Mutating a nanobody against holo-[acyl-carrier-protein] synthase

The target was holo-[acyl-carrier-protein] synthase from a Clostridiales bacterium.

Target sequence: MFKGGEQLILGIGLDIIETARVESKIENQRFLDRVYTPSEQKYILARKRNGHSAAGIFAAKEAVAKALGTGFGTVRWTEIEIIQDPKGKPCVNLSGAAQQRLEKMGGKHVLVSITHIKDLAAAQAVIDSEAPKK

Starting nanobody, numbered sequentially along the chain: EVQLVESGGGLVQPGGSLRLSCAASDYTSIIYAMGWYRQAPGKGREFVAAIDRDGSTNYADSVKGRFTISRDNSKNTVYLQMNSLRAEDTAVYYCAATLGRYYEVDYWGQGTQVTVSS

Predicted complex (target, then binder):
């Protein structure tokens, strides 16, 4: 059986959201707990523009879910965690059904980029595999 | 807190009609889609119909042509028009709302009983 070692990109996703839609809900603890992990909540609440930060993470979770190609209603929001490295670059941690989906598709890395323009937040996600070098 | 309030359930004869409604009592501009699930005694909860922010609709095969979902854009209210009802449609109908396209249902209503019997 040929394993298809020529494929490097396994999925892509993009999401755009109006920041005000997320910002209007960040004072609601039930919304925060449902959508964001404790670490994400700590990061969001420490930001000067916490509504923008929350919207960026929300868009990133949507973009990652799209890139994974999950079925509707199969993952939890907190199974896709967006964290920052020491330089502030967003990184993705998966768990649960989201992680299982990544493994089934043969993915190795989940990459995400987040940007803001005026009152919009946008995120792009890419899932790749290691290409055979030989 | 988002609350979904259903109304319109009841008892109806086979072949009859009912209209369910569901309103989000707190504004939830983040809601991506609203819809209906149902649960018959001894069975799991099954998808019935949904309408998303863009007005696109989806139906379970078992209800296509008999049920119509619609949305009142001004009130965050969805309706399920149920025609040609059958005994098999007897269930508790739950309003559901999702915050995203790919994630599990985020909010559930308390349910309204629909009973179809002669």
């Amino acid at each position: 059986m040929f394993k298809g070692g020529e494929q490097l990109i396994l999925g892509i996703g993009l999401d755009i959201i109006e920041t005000a839609r997320v910002e209007s809900k960040i004072e609601n603890q039930r919304f925060l707990d449902r959508v964001y992990t404790p670490s994400e909540q700590k990061y969001i609440l420490a930001r000067k523009r916490n509504g923008h930060s929350a919207a960026g993470i929300f868009a990133a979770k949507e973009a990652v879910a799209k890139a994974l190609g999950t079925g509707f209603g199969t993952v939890r929001w907190t199974e896709i965690e967006i964290i920052q490295d020491p330089k502030g670059k967003p990184c993705v941690n998966l768990s649960g059904a989201a992680q299982q989906r990544l493994e089934k598709m043969g993915g190795k890395h989940v990459l995400v980029s987040i940007t803001h323009i005026k009152d919009l937040a946008a995120a792009q996600a890419v899932i790749d595999s290691e290409a055979p070098k030989k | 807190e988002v609350q979904l309030v259903e109304s319109g359930g009841g008892l109806v004869q086979p072949g009859g009609s009912l209209r369910l409604s569901c309103a989000a009592s707190d504004y939830t501009s983040i809601i991506y889609a609203m819809g209906w699930y149902r649960q018959a005694p001894g069975k799991g909860r099954e998808f019935v119909a949904a309408i998303d922010r863009d007005g696109s609709t989806n139906y379970a095969d078992s209800v296509k042509g008999r049920f119509t979902i619609s949305r009142d854009n001004s009130k965050n209210t969805v309706y399920l028009q149920m025609n040609s009802l059958r005994a098999e449609d007897t269930a508790v109908y739950y309003c559901a709302a999702t915050l995203g396209r790919y994630y599990e249902v985020d909010y559930w209503g308390q349910g309204t009983q629909v009973t179809v019997s002669s």

All structures and binding effects here were computed rather than measured, and they could be mistaken.

Introducing Y103G into the starting binder, the first baseline, decreased its predicted affinity for the target. Y103, in the CDR3 loop, had rested against target K61, E62, A65, V75, R76, W77 and I80 and hydrogen-bonded to the K61 backbone. The glycine design could not be placed reliably, probably because losing the whole side chain left that pocket empty.

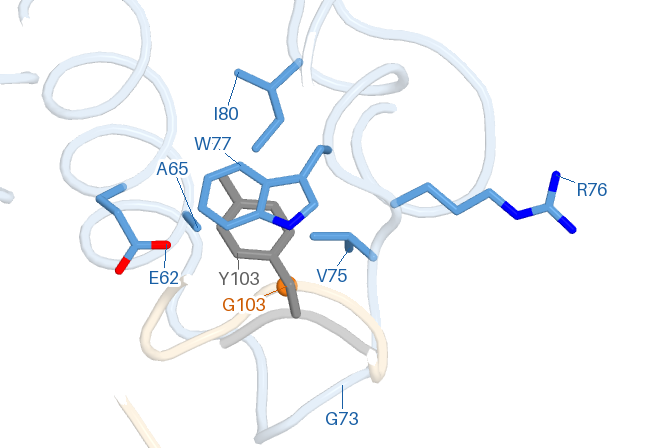
Y103G near target E62, A65, V75 and W77, with the old side chain in gray, the new residue in orange and target residues in blue. These views use one predicted model apiece and draw its polar contacts as dashes; the text follows the consensus of the predictions, so the two can differ.

Put simply, Y103V/D106S made the modelled binder stick more tightly, and this design became the baseline. In CDR3, V103 touched target W77 and formed a backbone-to-backbone hydrogen bond with G73. S106 kept a backbone hydrogen bond to target R34 but gave up the aspartate's salt bridge to R34 and hydrogen bond to W77. Binder I30 and Y107 gained contacts with target R21 and R34, respectively. Neither mutation could be credited alone.

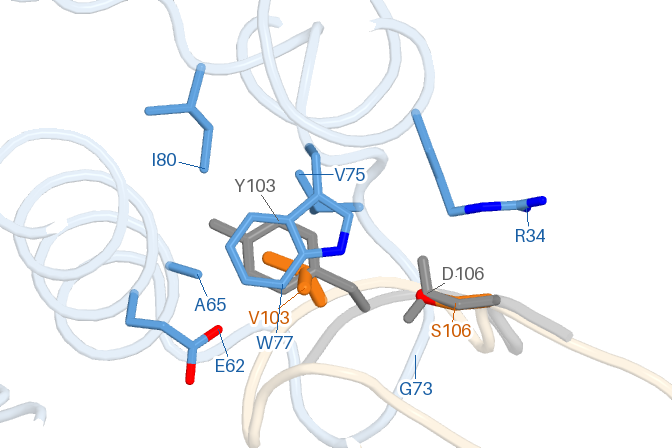
Y103V/D106S beside target R34, G73 and W77.

When it came to S29K/Y32D, predicted binding got much worse. Both CDR1 residues had only grazed target R21, with S29 also near S24, and the new design had no dependable pose. Such light contacts did not explain so large a loss.

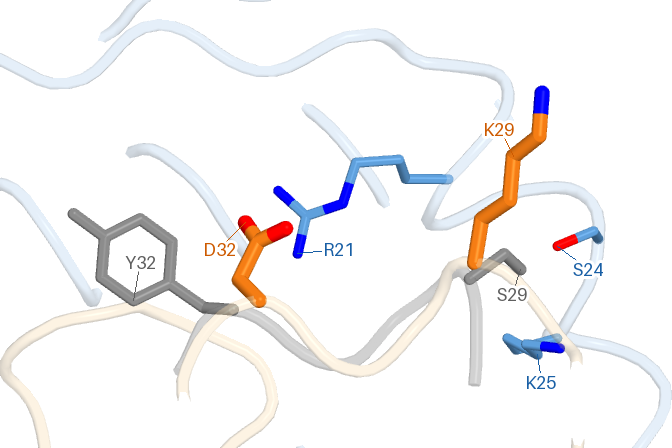
S29K/Y32D laid onto the earlier design's pose, near target R21, S24 and K25.

When L99Y/V103I was introduced into the baseline, predicted binding improved, and both CDR3 mutations were carried forward. Y99 kept the leucine's contacts with target F31, F58 and W77, reached R34 and V35, and added a backbone hydrogen bond to R21. I103 retained the valine's contacts and extended to target K61, E62, A65, V75 and R76. Binder R53 also gained a salt bridge with target E18. Fuller packing by the two larger side chains plausibly helped, though their shares were not separated.

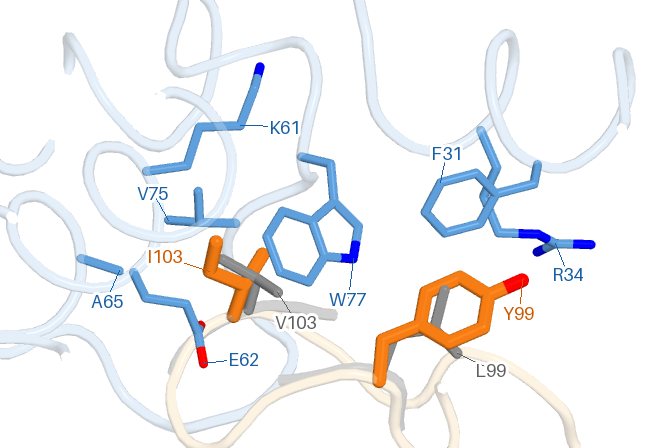
L99Y/V103I among target F31, R34, K61, A65, V75 and W77.

Introducing S29G/Y99S greatly decreased the binder's predicted affinity. Both original residues had made backbone hydrogen bonds to target R21, and Y99 had covered the aromatic patch of target F31, F58 and W77. No trustworthy pose emerged. Serine was probably too small and polar for that patch, although glycine may also have loosened CDR1.

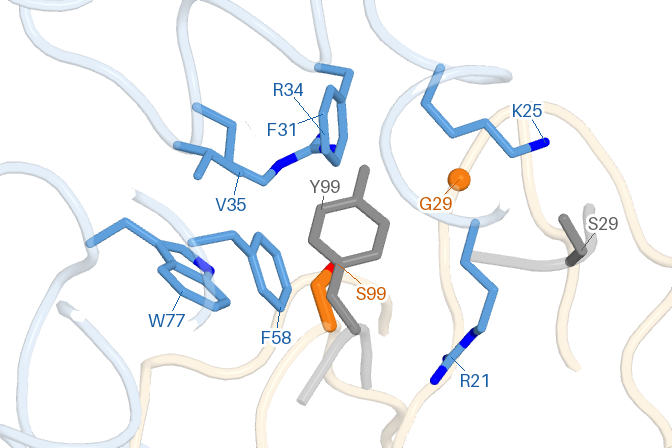
S29G/Y99S with target R21, F31, F58 and W77.

R101L/E104V made the modelled binder stick far less tightly. In CDR3, R101 had made a backbone hydrogen bond to target E62, while E104 had formed a salt bridge with target R76 and a hydrogen bond to the W77 backbone. The new contacts could not be established. Valine cannot reproduce the glutamate's polar interactions, a likely cost, but the leucine may have contributed too.

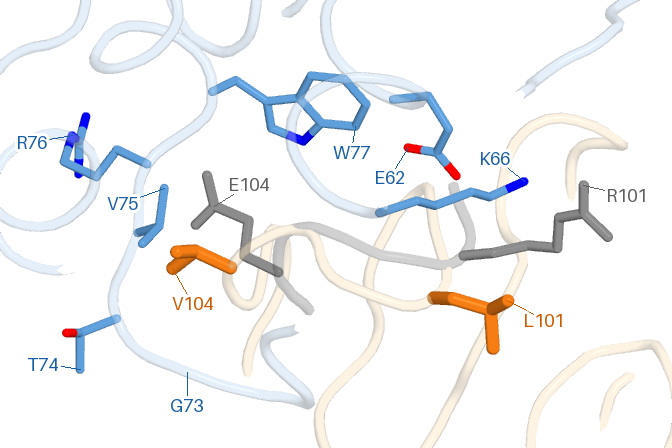
R101L/E104V near target E62, K66, R76 and W77.

As for S29R/I30L, computed binding got worse. R29 only brushed target R21 and S24, losing the serine's backbone hydrogen bond to R21. L30 met the same target residues as isoleucine had: R21, V22, K25, F31 and F58. Elsewhere, binder R53 lost its salt bridge with target E18, and binder Y99 its bond to R21. An added positive charge beside that target arginine may have unsettled the area.

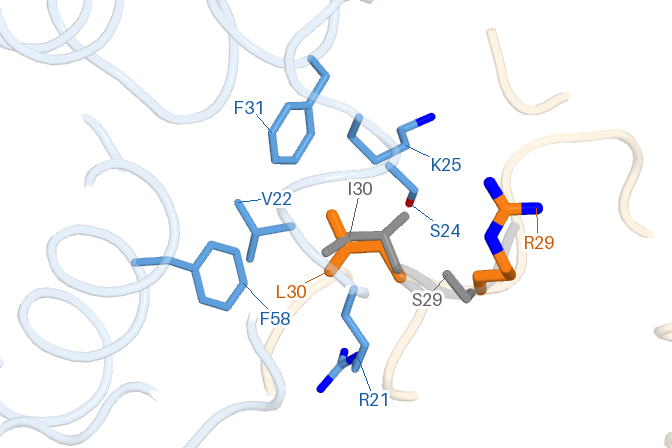
S29R/I30L beside target R21, V22, S24, K25 and F31.

When Y99V was introduced into the baseline, predicted binding declined. The tyrosine had spanned target F31, R34, V35, F58 and W77, whereas the valine design had no reliable placement. This single mutation suggested that hydrophobic character alone was insufficient here, and that the side chain also needed reach.

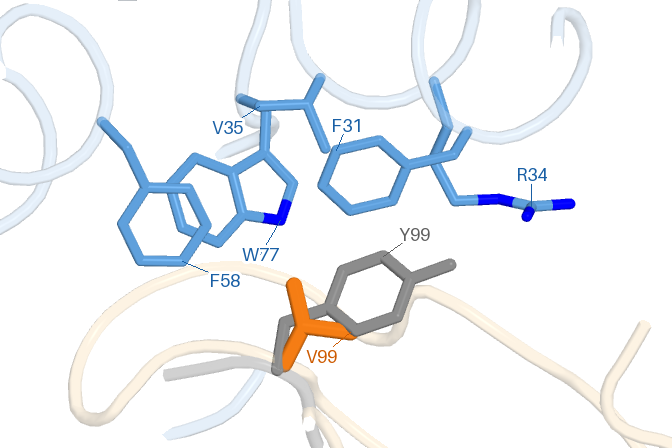
Y99V facing target F31, R34, V35, F58 and W77.

Introducing Y102G/I103F left predicted affinity about unchanged, so the baseline was kept. In CDR3, Y102 had lain against target E62 and K66; glycine gave up those contacts and made a backbone hydrogen bond to target T70. F103 kept the isoleucine's contacts and reached target I80. Binder F47 and A50 gained packing with target F72, while binder Y99, R101 and E104 lost hydrogen bonds. The gains and losses may have cancelled.

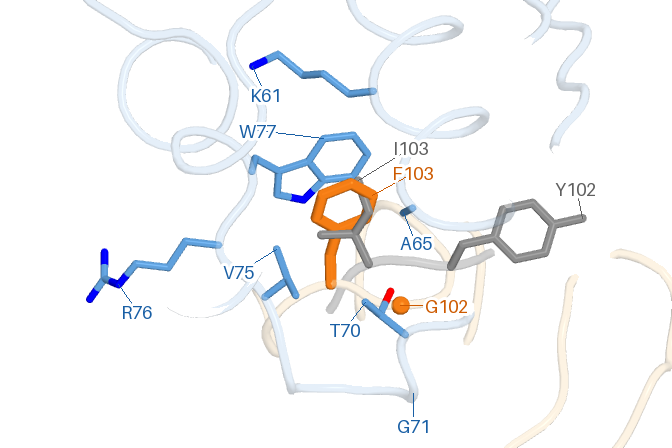
Y102G/I103F among target K61, A65, T70, V75 and W77.

In short, Y32D/Y99L made the modelled binder stick much less tightly. It replaced both the well-packed Y99 and Y32, which only skimmed target R21, and yielded no credible pose. Leucine at 99 had packed against the target in earlier baselines, so some suspicion fell on Y32D, now present in two large losses but not tested alone.

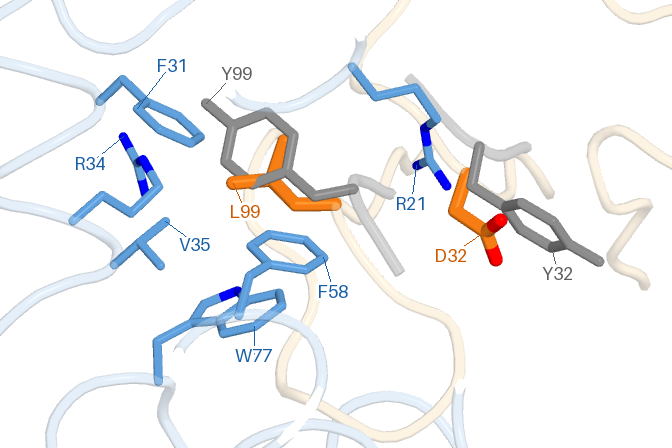
Y32D/Y99L near target R21, F31, F58 and W77.

When it came to E104F, predicted binding got far worse. Phenylalanine could supply neither the glutamate's salt bridge with target R76 nor its hydrogen bond to the W77 backbone, and the binder's position became uncertain. The site appeared to favor an acidic side chain over hydrophobic bulk, consistent with the earlier design containing E104V.

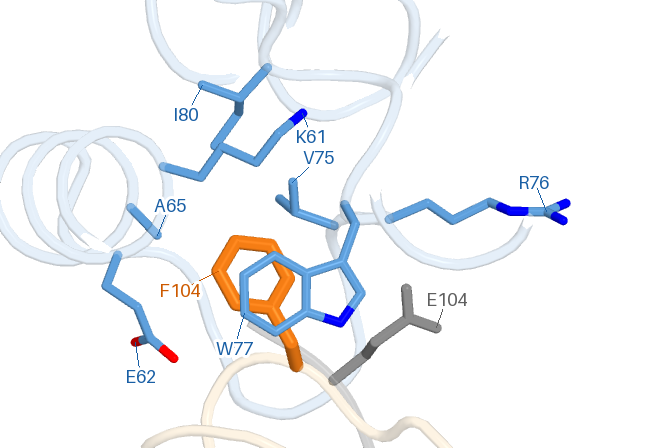
E104F with target V75, R76 and W77.

When S106D was introduced into the baseline, predicted binding improved greatly, and this design became the new baseline. Serine had offered only a backbone hydrogen bond to target R34. The restored aspartate formed a salt bridge with R34 and a hydrogen bond to target W77, which probably drove the gain, even though binder I103 lost touch with target E62. This undid half of an earlier successful pair, showing why mutations accepted together deserve separate tests.

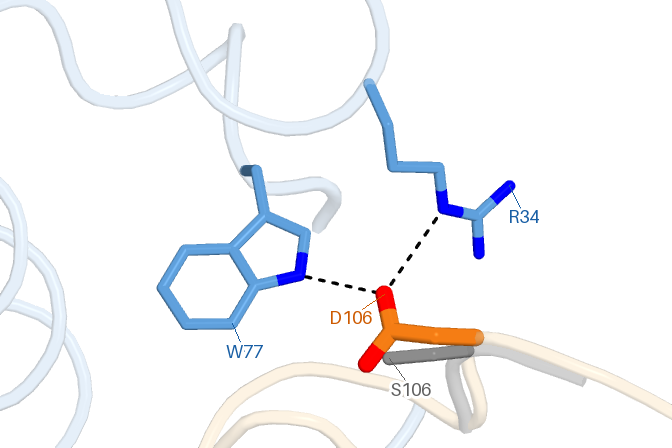
S106D beside target R34 and W77.

Introducing R101M/D106S sharply decreased the binder's computed affinity. M101 preserved the backbone hydrogen bond to target E62 and added packing against F72, as did binder Y37 and F47. S106, however, scarcely reached target R34 and W77, and binder Y102 lost its contacts with E62. Given the preceding design, removing the aspartate was the likeliest cause.

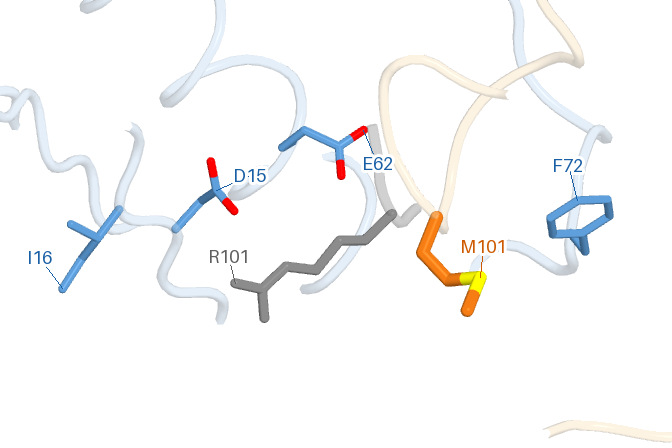
R101M near target D15, I16, E62 and F72.

Put simply, T28L/Y102S made the modelled binder stick less tightly. In CDR1, T28 had just reached target K25, and leucine found no lasting contact. S102 still touched target K66 and added a hydrogen bond to E62, but lost the ring's packing against E62. Binder R101 also came close to the similarly charged K66. Lost packing and charge repulsion may both have mattered, though T28L could not be excluded.

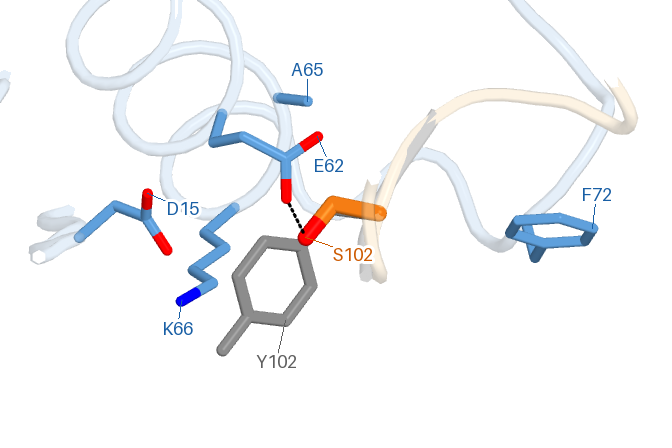
Y102S with target D15, E62, A65 and K66.

With D106Y, predicted binding got much worse. The tyrosine lay against target F72, abandoning the aspartate's interactions with R34 and W77. Binder Y99 lost contact with target F58, and binder I103 lost its backbone bond with target G73. New contacts, including a salt bridge from binder E1 to target R34, apparently could not make up for the missing aspartate.

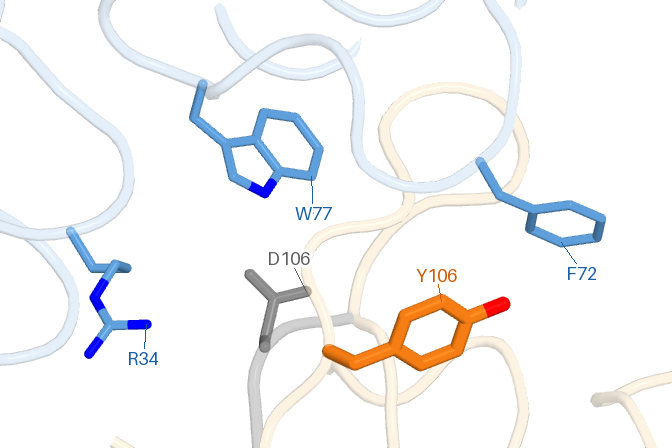
D106Y among target R34, F72 and W77.

When Y102R was introduced into the baseline, predicted binding declined. Arginine kept the backbone hydrogen bond to target E62 and gained a salt bridge with target D15. It also lost the tyrosine's packing against E62 and placed a positive charge beside target K66, costs that seemed to outweigh the new ion pair.

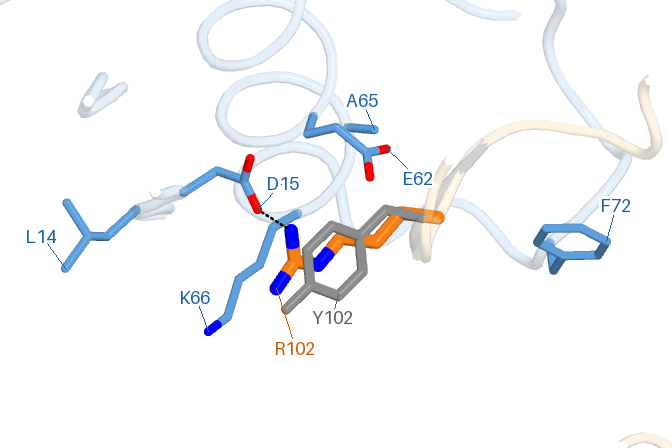
Y102R near target D15, E62 and K66.

Introducing I30L/R53V decreased the binder's predicted affinity. L30 kept its backbone bond to target R21 and its contacts with K25 and F31, but no longer packed against R21, V22 or F58. In CDR2, V53 made no persistent contact, whereas arginine had leaned on target R21 and paired with E18. Either loss could have accounted for the decline.

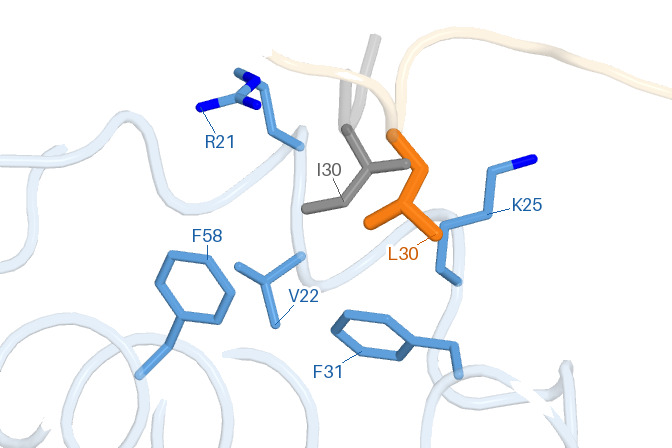
I30L beside target R21, V22, K25, F31 and F58.

Y102G on its own made the modelled binder stick far less tightly. The tyrosine's packing against target E62 and K66 and its backbone bond to E62 gave way to glancing contacts, and binder R101 came near the positive K66. The same mutation had been tolerated alongside I103F, which hinted that phenylalanine had compensated, although that earlier baseline also differed at position 106.

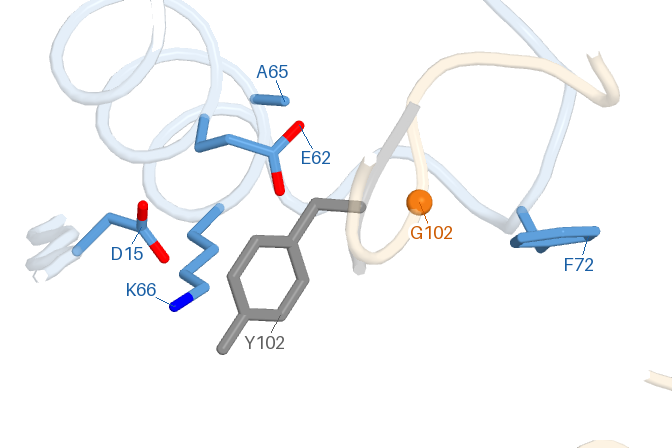
Y102G with target D15, E62, A65, K66 and F72.

The best design overall was the baseline established by S106D. It differed from the start only by L99Y/V103I, had a confidently modelled interface and was predicted to bind far better.

Final sequence: EVQLVESGGGLVQPGGSLRLSCAASDYTSIIYAMGWYRQAPGKGREFVAAIDRDGSTNYADSVKGRFTISRDNSKNTVYLQMNSLRAEDTAVYYCAATYGRYIEVDYWGQGTQVTVSS

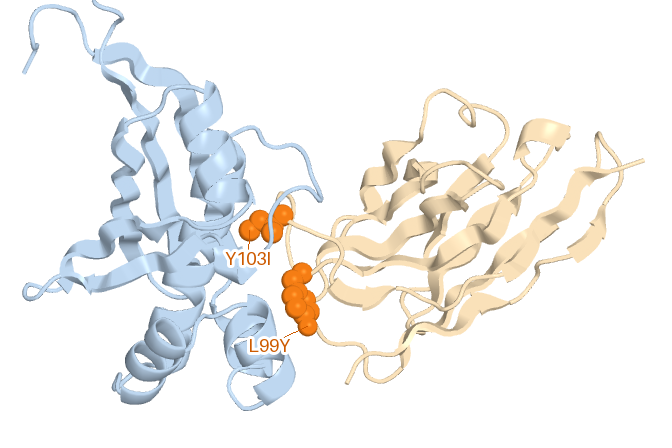
The whole final complex, with the target in pale blue, the binder in pale orange and the side chains changed by L99Y/V103I as orange spheres.

Taken together, the predictions favored a CDR3 that combined close packing with well-placed acidic side chains. At binder position 99 they favored tyrosine, large enough to cover target F31, V35, F58 and W77. At 103 they favored a hydrophobic residue for the pocket around target A65, V75 and W77, with isoleucine in the best design and valine and phenylalanine accommodated in paired mutations. Tyrosine at 102, against target E62 and K66, was never improved upon. The clearest polar preferences were binder D106, facing target R34 and W77, and binder E104, which paired with target R76 and, in the final model, R34. Outside CDR3, the predictions supported keeping I30 against target V22, F31 and F58 and R53 beside target E18, though that evidence came only from paired mutations.

The predictions disfavored small side chains at binder positions 99 and 102, glycine at 103, arginine at 102 beside target K66, and removal of either acid at 104 or 106 from the best design. Designs carrying Y32D or a positive residue at 29 also fared poorly, always with a second mutation present. Extra packing on target F72 did not rescue designs that had given up the binder's D106.